# Side-chain swaps in a minibinder against a Knr4/Smi1-like protein

The target was a Knr4/Smi1-like domain-containing protein from Actinomycetes.

Target sequence: MVGKRWWTVMEFGEFDALVLRTREGLRTQDYPEGFFPFDSWRSSEEEIERVEQELDVRLPGQYKEFMVRHGGGAFLFVDLLPVVAPGPRAEDLVSVNRDSLRETGFLAVAPVGTGDWWGFTLTGTECDEAVDLRSHDDGLREREAPGFLDFLVRHGLGCDS

Starting binder: MLRSEYGRFTVDVFRLLGRVVFVTRNEDGELVATHLKDRDLDDPRRITVTQARRGRRERVDEGFVREMVDFVIENLDELLRRLR

This is the structural model for those sequences.
């Protein structure tokens, strides 16, 4: 039960099965040109470790494993920052957080699109496992999900239950 | 899928997994925004706006996002009927 004792929190096996079924069900969907429901800008464990060192943070285990297995970019209804940008002009975890991380105590991982961000609250250098919403208006935080995979199921895949 | 014009932008509207998705293009045909409306369309604040990852040189501003919300609310029944 180590690392997976949160059964009400989504496990990777179940998560991966949901993603696979969702991808299969969407294969024949007609999309506007240029719309991509899933990207897979994966990062290696070594790249993630370098980013943790550069930002002086410890990222949540589920987040790191997801970025290795699935990667950043589009995840259906959310747009995830890649850990390392695929090109020199794209945003990534470092470029978005470098200047704000210490002042806010918040590591942004996905834009809502209104100026607000989903991300992890820090205690010292440690990211909380839960995903919070940080409002751009006043910096207040609201708990959105108990873990990163739950966040992705809820907001990315659009599943409430 | 429906296509409409909103100012100088072209907006494609389609249903995806019970949500209404808007894909906005500028005058050059580049994707500049993707908007998502939650199934609960009685609360306009439940609109999630994602930035288009292709054609990211033109960001839509908050005023445009609000206009898109108004467009959705004004045309909701018609959109749902046509997107079925």
């Amino acid at each position: 039960m180590v690392g997976k004792r949160w059964w009400t929190v989504m496990e990777f096996g179940e998560f991966d099965a949901l993603v696979l079924r969702t991808r299969e069900g969407l294969r024949t969907q007609d999309y506007p040109e240029g719309f991509f429901p899933f990207d897979s800008w994966r990062s290696s464990e070594e790249e993630i470790e370098r980013v943790e060192q550069e930002l002086d943070v410890r990222l949540p285990g589920q987040y790191k494993e997801f970025m290795v297995r699935h990667g950043g970019g589009a995840f259906l209804f959310v747009d995830l920052l890649p850990v390392v940008a695929p090109g020199p002009r794209a945003e990534d975890l470092v470029s978005v957080n470098r200047d704000s991380l210490r002042e806010t105590g918040f590591l942004a991982v996905a834009p809502v699109g209104t100026g607000d961000w989903w991300g992890f609250t820090l205690t010292g250098t440690e990211c909380d496992e839960a995903v919070d919403l940080r409002s751009h208006d006043d910096g207040l935080r609201e708990r959105e999900a108990p873990g990163f995979l739950d966040f992705l199921v809820r907001h990315g895949l659009g599943c409430d239950s | 899928m429906l296509r409409s014009e909103y100012g100088r932008f072209t907006v494609d509207v389609f249903r995806l997994l019970g949500r209404v998705v808007f894909v906005t293009r500028n005058e050059d045909g580049e994707l500049v925004a993707t908007h998502l409306k939650d199934r609960d369309l009685d609360d306009p604040r439940r609109i999630t706006v994602t930035q288009a990852r292709r054609g990211r040189r033109e960001r839509v501003d908050e005023g445009f996002v609000r206009e898109m919300v108004d467009f959705v609310i004004e045309n909701l029944d018609e959109l749902l009927r046509r997107l079925r």

All structures, and every judgement of whether a swap strengthened, weakened or preserved binding, were computed rather than measured.

## 1. R19K and R54M

For R19K with R54M, predicted binding was about unchanged from the start. Lys19 kept arginine's contact with target Phe77 and added a hydrogen bond to the target's Gly158 backbone, while loop residue 54 moved from target Phe36 to Trp41. Neither swap was kept.

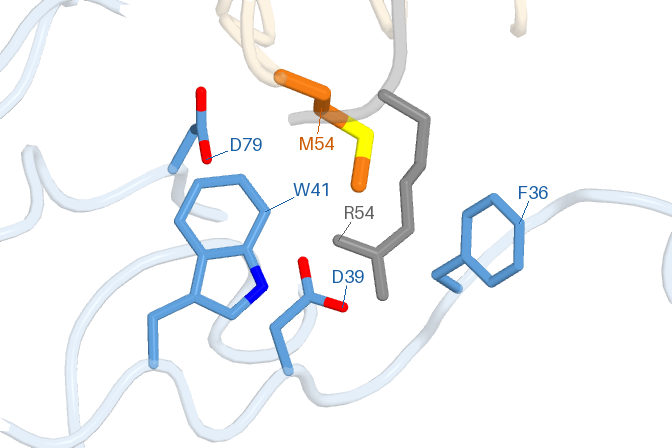
R54M near target Phe36 and Trp41, with the old binder laid onto the new pose (old side chain gray, new orange, target residues blue). Throughout, dashed lines are the polar contacts of just the one model drawn; the text counts only contacts that most of the models share.

## 2. L16N and R53M

L16N with R53M rendered the modelled binder less sticky than the starting design, and both were dropped. Leu16, in the first strand, had lain against target Leu26, Gln29, Phe35 and Phe77, and Arg53, in the fourth, had formed a salt bridge with target Asp79. The variant could not be placed reliably, plausibly through lost hydrophobic packing, lost charge pairing or both.

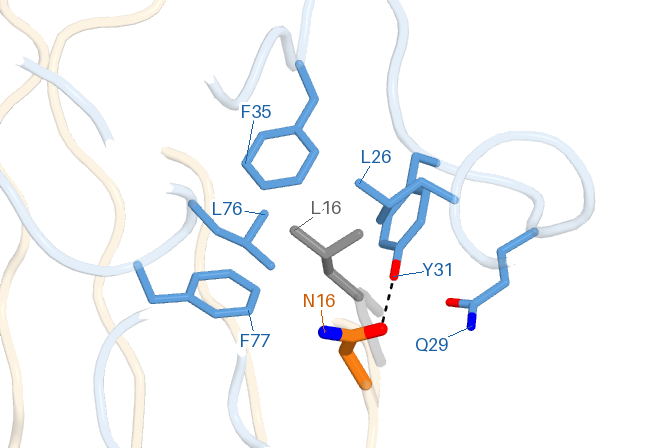
L16N among target Leu26, Gln29, Phe35 and Phe77.

## 3. D12T and F14Y

Against the start, the first-strand swaps D12T and F14Y were predicted to give a better binder, which became the best design so far. Tyr14 touched target Tyr31 and Pro32 as phenylalanine had, while Thr12 lacked aspartate's steady contact with Pro32. Elsewhere, binder Thr48 reached target Trp118. These contacts did not reveal which swap helped.

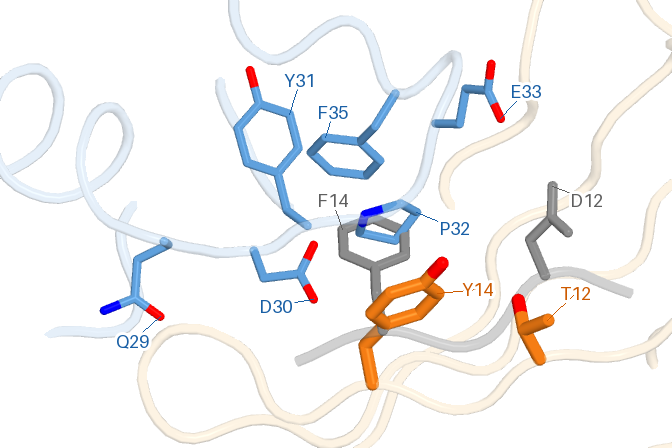
F14Y and D12T beside target Tyr31, Pro32 and Glu33.

## 4. L16W and L17A

The L16W and L17A variant had a far lower computed affinity than the best design so far and was discarded. The two leucines had together covered target Leu26, Gln29, Tyr31 and Phe77, and no dependable binding arrangement emerged without them. Tryptophan may have been too bulky, although its effect was not separated from that of shortening loop residue 17.

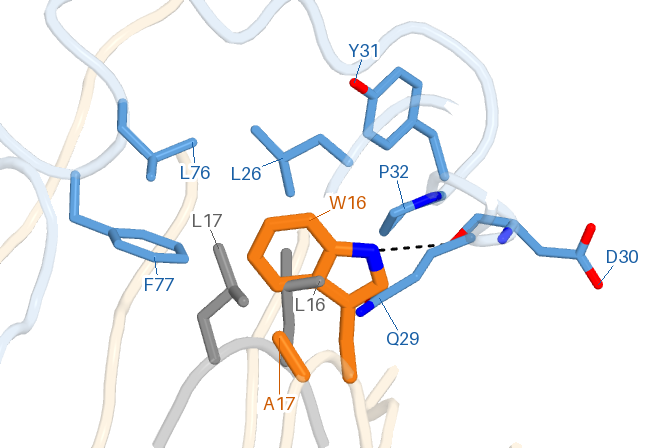
L16W and L17A near target Leu26, Gln29, Tyr31 and Phe77.

## 5. H35S and R57G

With H35S and R57G, modelled association improved, and both were carried forward. Third-strand His35 had touched target Phe77 and hydrogen-bonded to its backbone, whereas serine only grazed it. In the loop, Arg57 had lacked a steady partner, and glycine brushed target Trp41, Ala90 and Glu91. Smaller side chains may have let the binder settle, since its Thr12, Leu16 and Val49 gained packing against target Pro32, Leu26 and Val112, respectively.

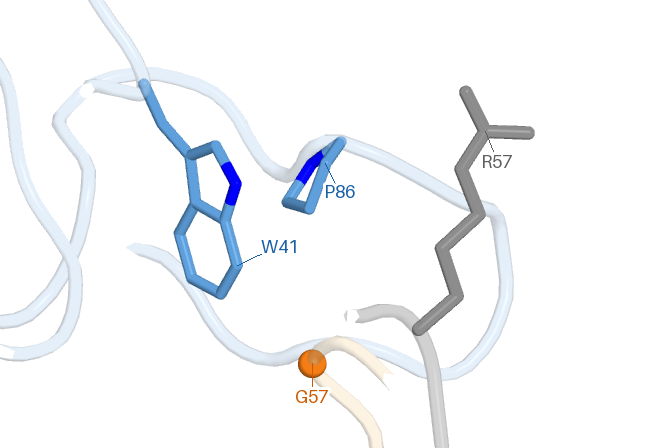
R57G near target Trp41 and Pro86.

## 6. V49N and A52N

Introduced into the fourth strand, V49N and A52N were a large setback for predicted binding and were rejected. The backbones of Val49 and Ala52 had hydrogen-bonded to target Val112 and Asp79, respectively. Asn49 made no lasting contact, Asn52 only skimmed target Arg89, and the binder shifted, suggesting that at least one polar replacement unseated this strand.

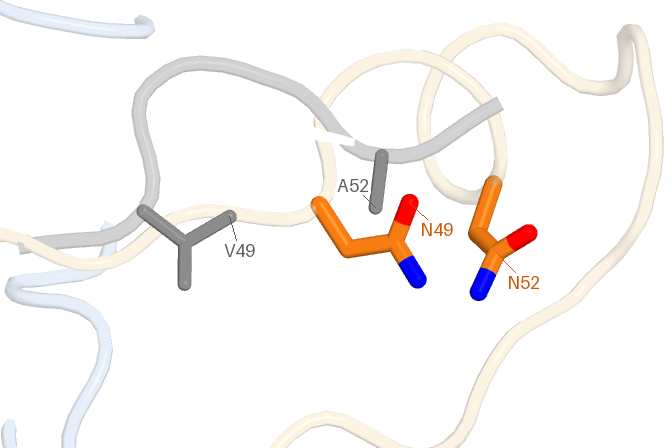
V49N and A52N, with the old binder laid onto the new pose.

## 7. Y14F

For the reversion Y14F, predicted binding improved over the best design so far, and the swap was kept. Phe14 retained target Tyr31 and Pro32 and added Phe35, which binder Leu16 and Val23 now also reached. Removing the hydroxyl probably suited this hydrophobic cluster. In hindsight, D12T was the likelier source of the gain in design 3.

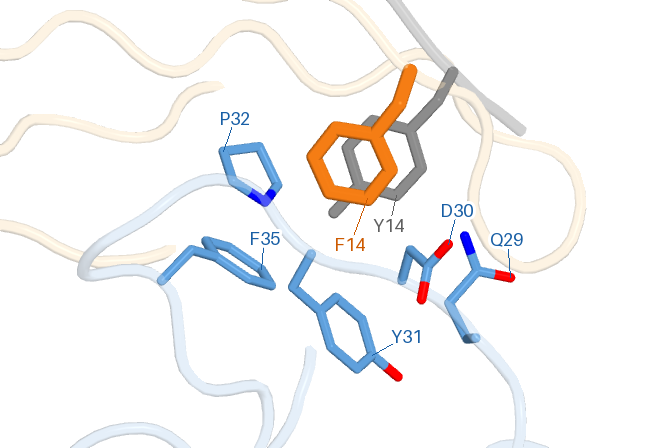
Y14F beside target Tyr31, Pro32 and Phe35.

## 8. T12L and V49F

T12L with V49F left the modelled binder about as sticky as before, and neither was adopted. Leu12 rested on target Pro32 as threonine had. Phe49 lost valine's backbone hydrogen bond to target Val112 but spread across target Asp79, Pro111, Val112 and Gly113, so wider packing may have offset the loss.

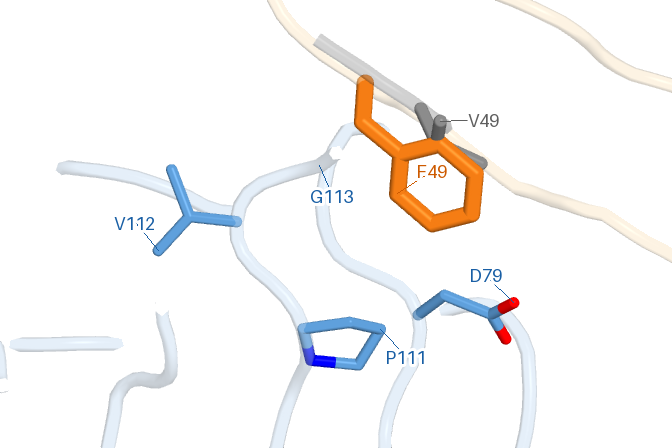
V49F with target Asp79, Pro111, Val112 and Gly113.

## 9. E58K

Against the best design so far, E58K was predicted to leave binding much the same, and it was not retained. Loop residue Glu58 had lain against target Arg89, and lysine put a like charge nearby. The absence of a clear penalty suggested that charge mattered little here, perhaps because water screened it.

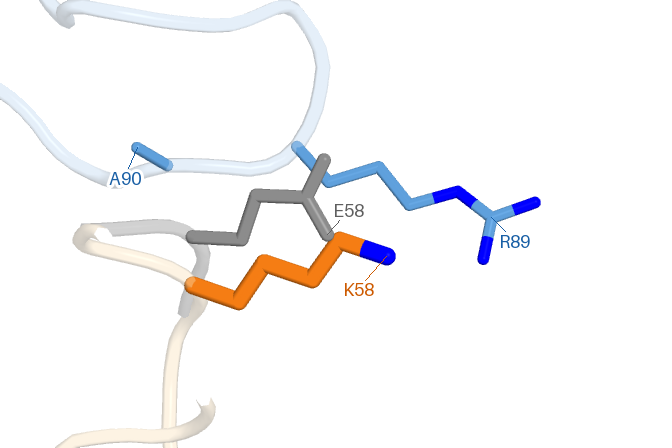
E58K near target Arg89 and Ala90.

## 10. R19G and L31F

The R19G and L31F variant's computed affinity was lower, so it was set aside. Second-strand Arg19 had leaned on target Phe77, which glycine scarcely reached, and binder Leu17 lost target Leu26 and Phe77. In the third strand, Phe31 kept target Gly34 and added Phe35. Uncovering Phe77 was a plausible cause, though neither swap was tested alone.

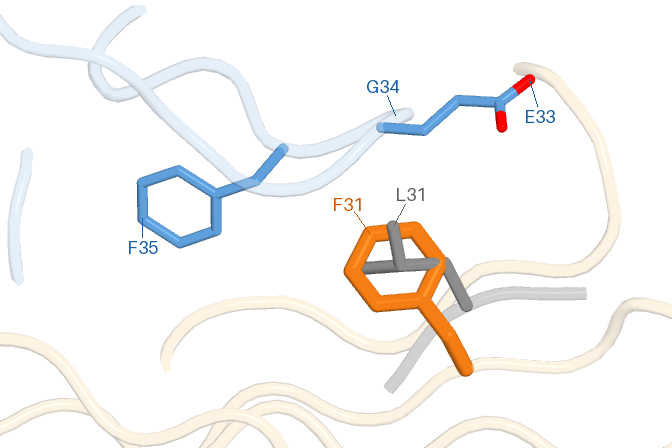
L31F beside target Glu33, Gly34 and Phe35.

## 11. V49H and G57I

With V49H and G57I, modelled association deteriorated sharply, and both were dropped. His49 lost valine's backbone hydrogen bond to target Val112 and most of its contact with target Gly113. Ile57 found no steady partner where glycine had lightly touched the target. As in design 6, a polar residue at binder position 49 accompanied a large loss, again alongside another swap.

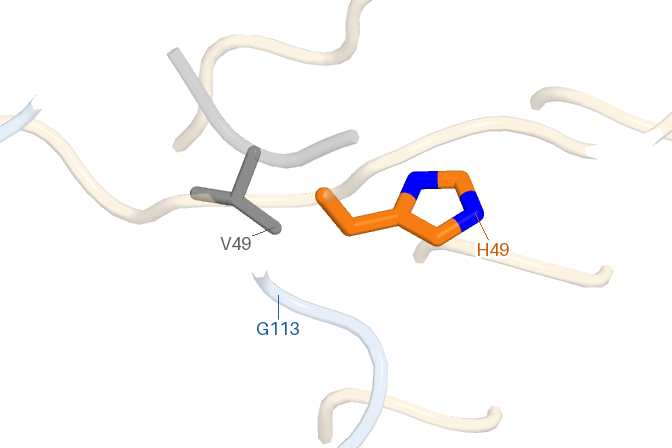
V49H near target Gly113.

## 12. T12Q

Introduced alone, T12Q was neutral for predicted binding, and threonine stayed. Glutamine met target Pro32 just as threonine had, and its longer polar side chain found no additional partner.

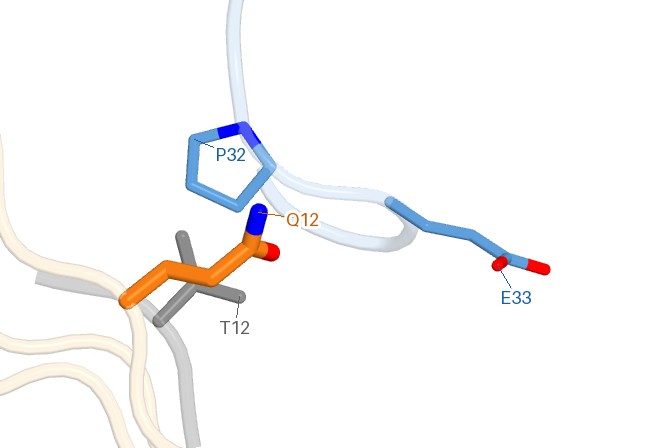
T12Q beside target Pro32 and Glu33.

## 13. L17A and Q51R

For L17A with Q51R, predicted binding improved, giving a new best design so far. Fourth-strand Arg51 kept glutamine's contacts with target Phe35, Asp79 and the Phe36 backbone, adding packing on target Ala74 and hydrogen bonds to the Pro37 and Leu76 backbones. Arginine's long reach and hydrogen-bond donors suit backbone carbonyls, which may explain the gain, though the swaps were made together.

Ala17 kept target Phe77 but gave up Leu26, which binder Leu16 picked up. Binder Val49 and Ala52 lost their backbone hydrogen bonds, while Gly57 gained one with target Glu91.

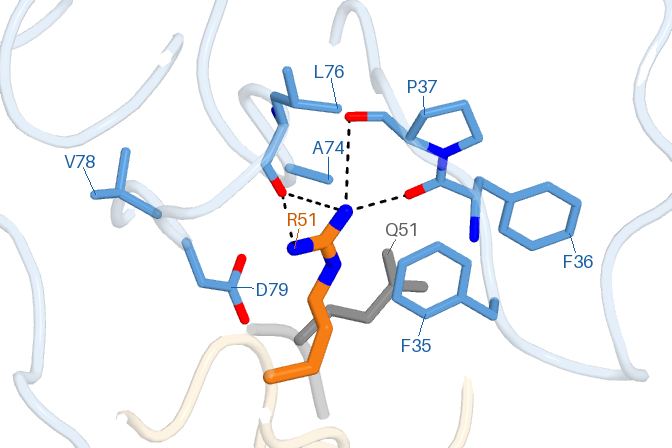
Q51R among target Phe35, Phe36, Pro37, Leu76 and Asp79.

## 14. R51V and E58D

R51V with E58D rendered the modelled binder less sticky, and neither was kept. Val51 still touched target Phe35 and Asp79 but lost arginine's hydrogen bonds to the target backbone, and binder Gly57 lost its bond to target Glu91. Asp58 remained against target Arg89, making position 51 the likelier cause.

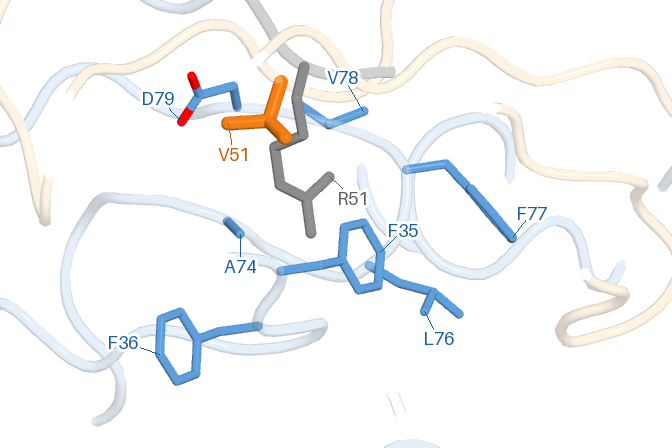
R51V among target Phe35, Phe36, Leu76 and Asp79.

## 15. R19V

Against the best design so far, R19V was predicted to give a poorer binder and was rejected. Both side chains touched target Phe77, so the contacts did not explain the decline. A long, positively charged side chain may suit that aromatic ring better, consistent with the tolerance of lysine in design 1.

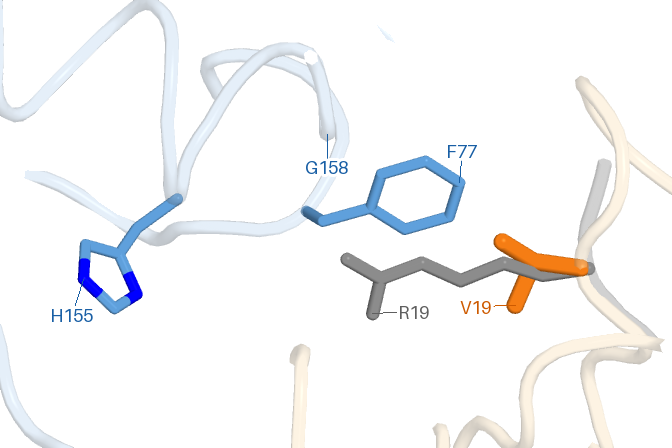
R19V near target Phe77, His155 and Gly158.

## 16. T12F

The T12F variant's computed affinity was about the same, and the swap was not adopted. Phenylalanine, like threonine, touched only target Pro32. Binder Arg25 traded its salt bridge with target Glu33 for a hydrogen bond to that residue's backbone. Extra bulk at position 12 apparently offered no net benefit.

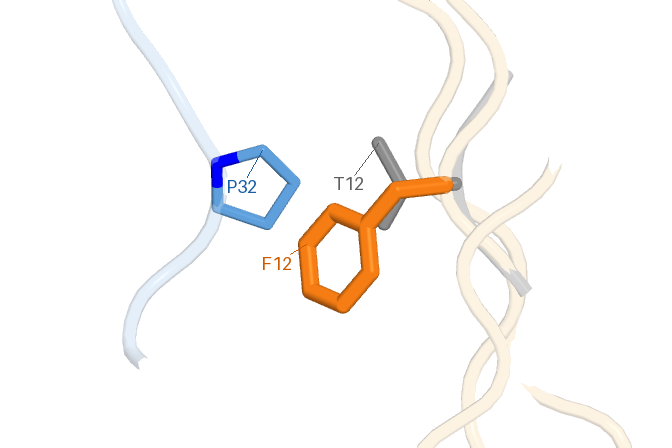
T12F beside target Pro32.

## 17. G57F

With G57F, modelled association held level, and glycine stayed. Phe57 gave up the backbone hydrogen bond with target Glu91 and instead lay against target Trp41 and Pro86. Packing between rings may have compensated for the lost bond.

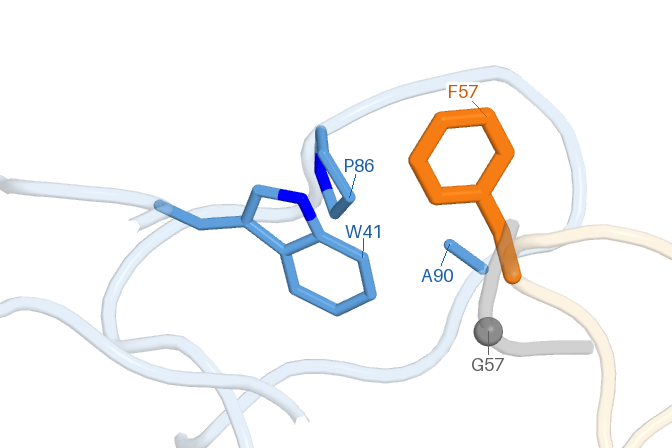
G57F near target Trp41, Pro86 and Ala90.

## 18. R19L and R53V

Introduced together, R19L and R53V were a large setback for predicted binding and were discarded. Arg53 had formed salt bridges with target Asp39 and Asp79 and rested on Trp41, whereas valine hardly reached Asp79. Leu19 still touched target Phe77. Leaving the acidic patch unpaired probably hurt, although design 15 suggested that losing Arg19 also contributed.

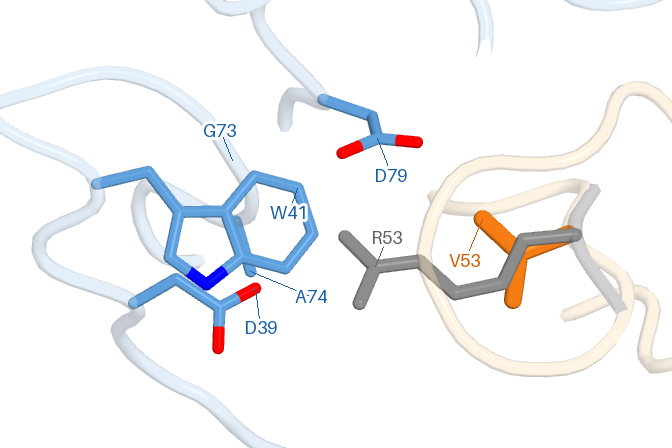
R53V near target Asp39, Trp41 and Asp79.

## The overall best design

Design 13 was the best overall and was predicted to bind far better than the start, with a confidently modelled interface. It carried D12T, L17A, H35S, Q51R and R57G.

Final sequence: MLRSEYGRFTVTVFRLAGRVVFVTRNEDGELVATSLKDRDLDDPRRITVTRARRGRGERVDEGFVREMVDFVIENLDELLRRLR

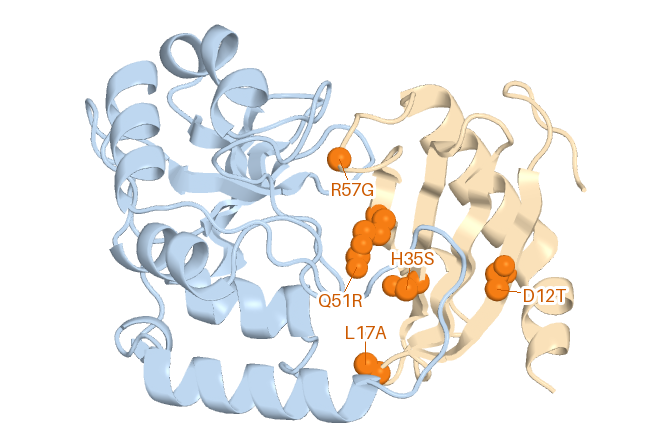
The final complex, with the target pale blue, the binder pale orange and side chains that differ from the start as orange spheres.

## What the predictions favored

The predictions favored hydrophobic side chains against the target patch formed by Leu26, Tyr31, Pro32, Phe35 and Phe77, particularly leucine at binder position 16 and phenylalanine over tyrosine at 14. They also favored long, basic binder residues: Arg51 to hydrogen-bond with the target backbone, Arg53 to pair with target Asp39 and Asp79, and arginine or possibly lysine at 19 against target Phe77. Binder position 49, beside target Gly113, fared best when nonpolar, as valine or phenylalanine.

Binder position 12 accepted varied uncharged residues, 57 took glycine or phenylalanine, and 58 tolerated charge reversal. The clearest swap to avoid was valine at 19. Evidence from paired swaps, and therefore less certain, also weighed against glycine or leucine at 19, asparagine or tryptophan at 16, polar residues at 49, and hydrophobic replacements for Arg51 or Arg53.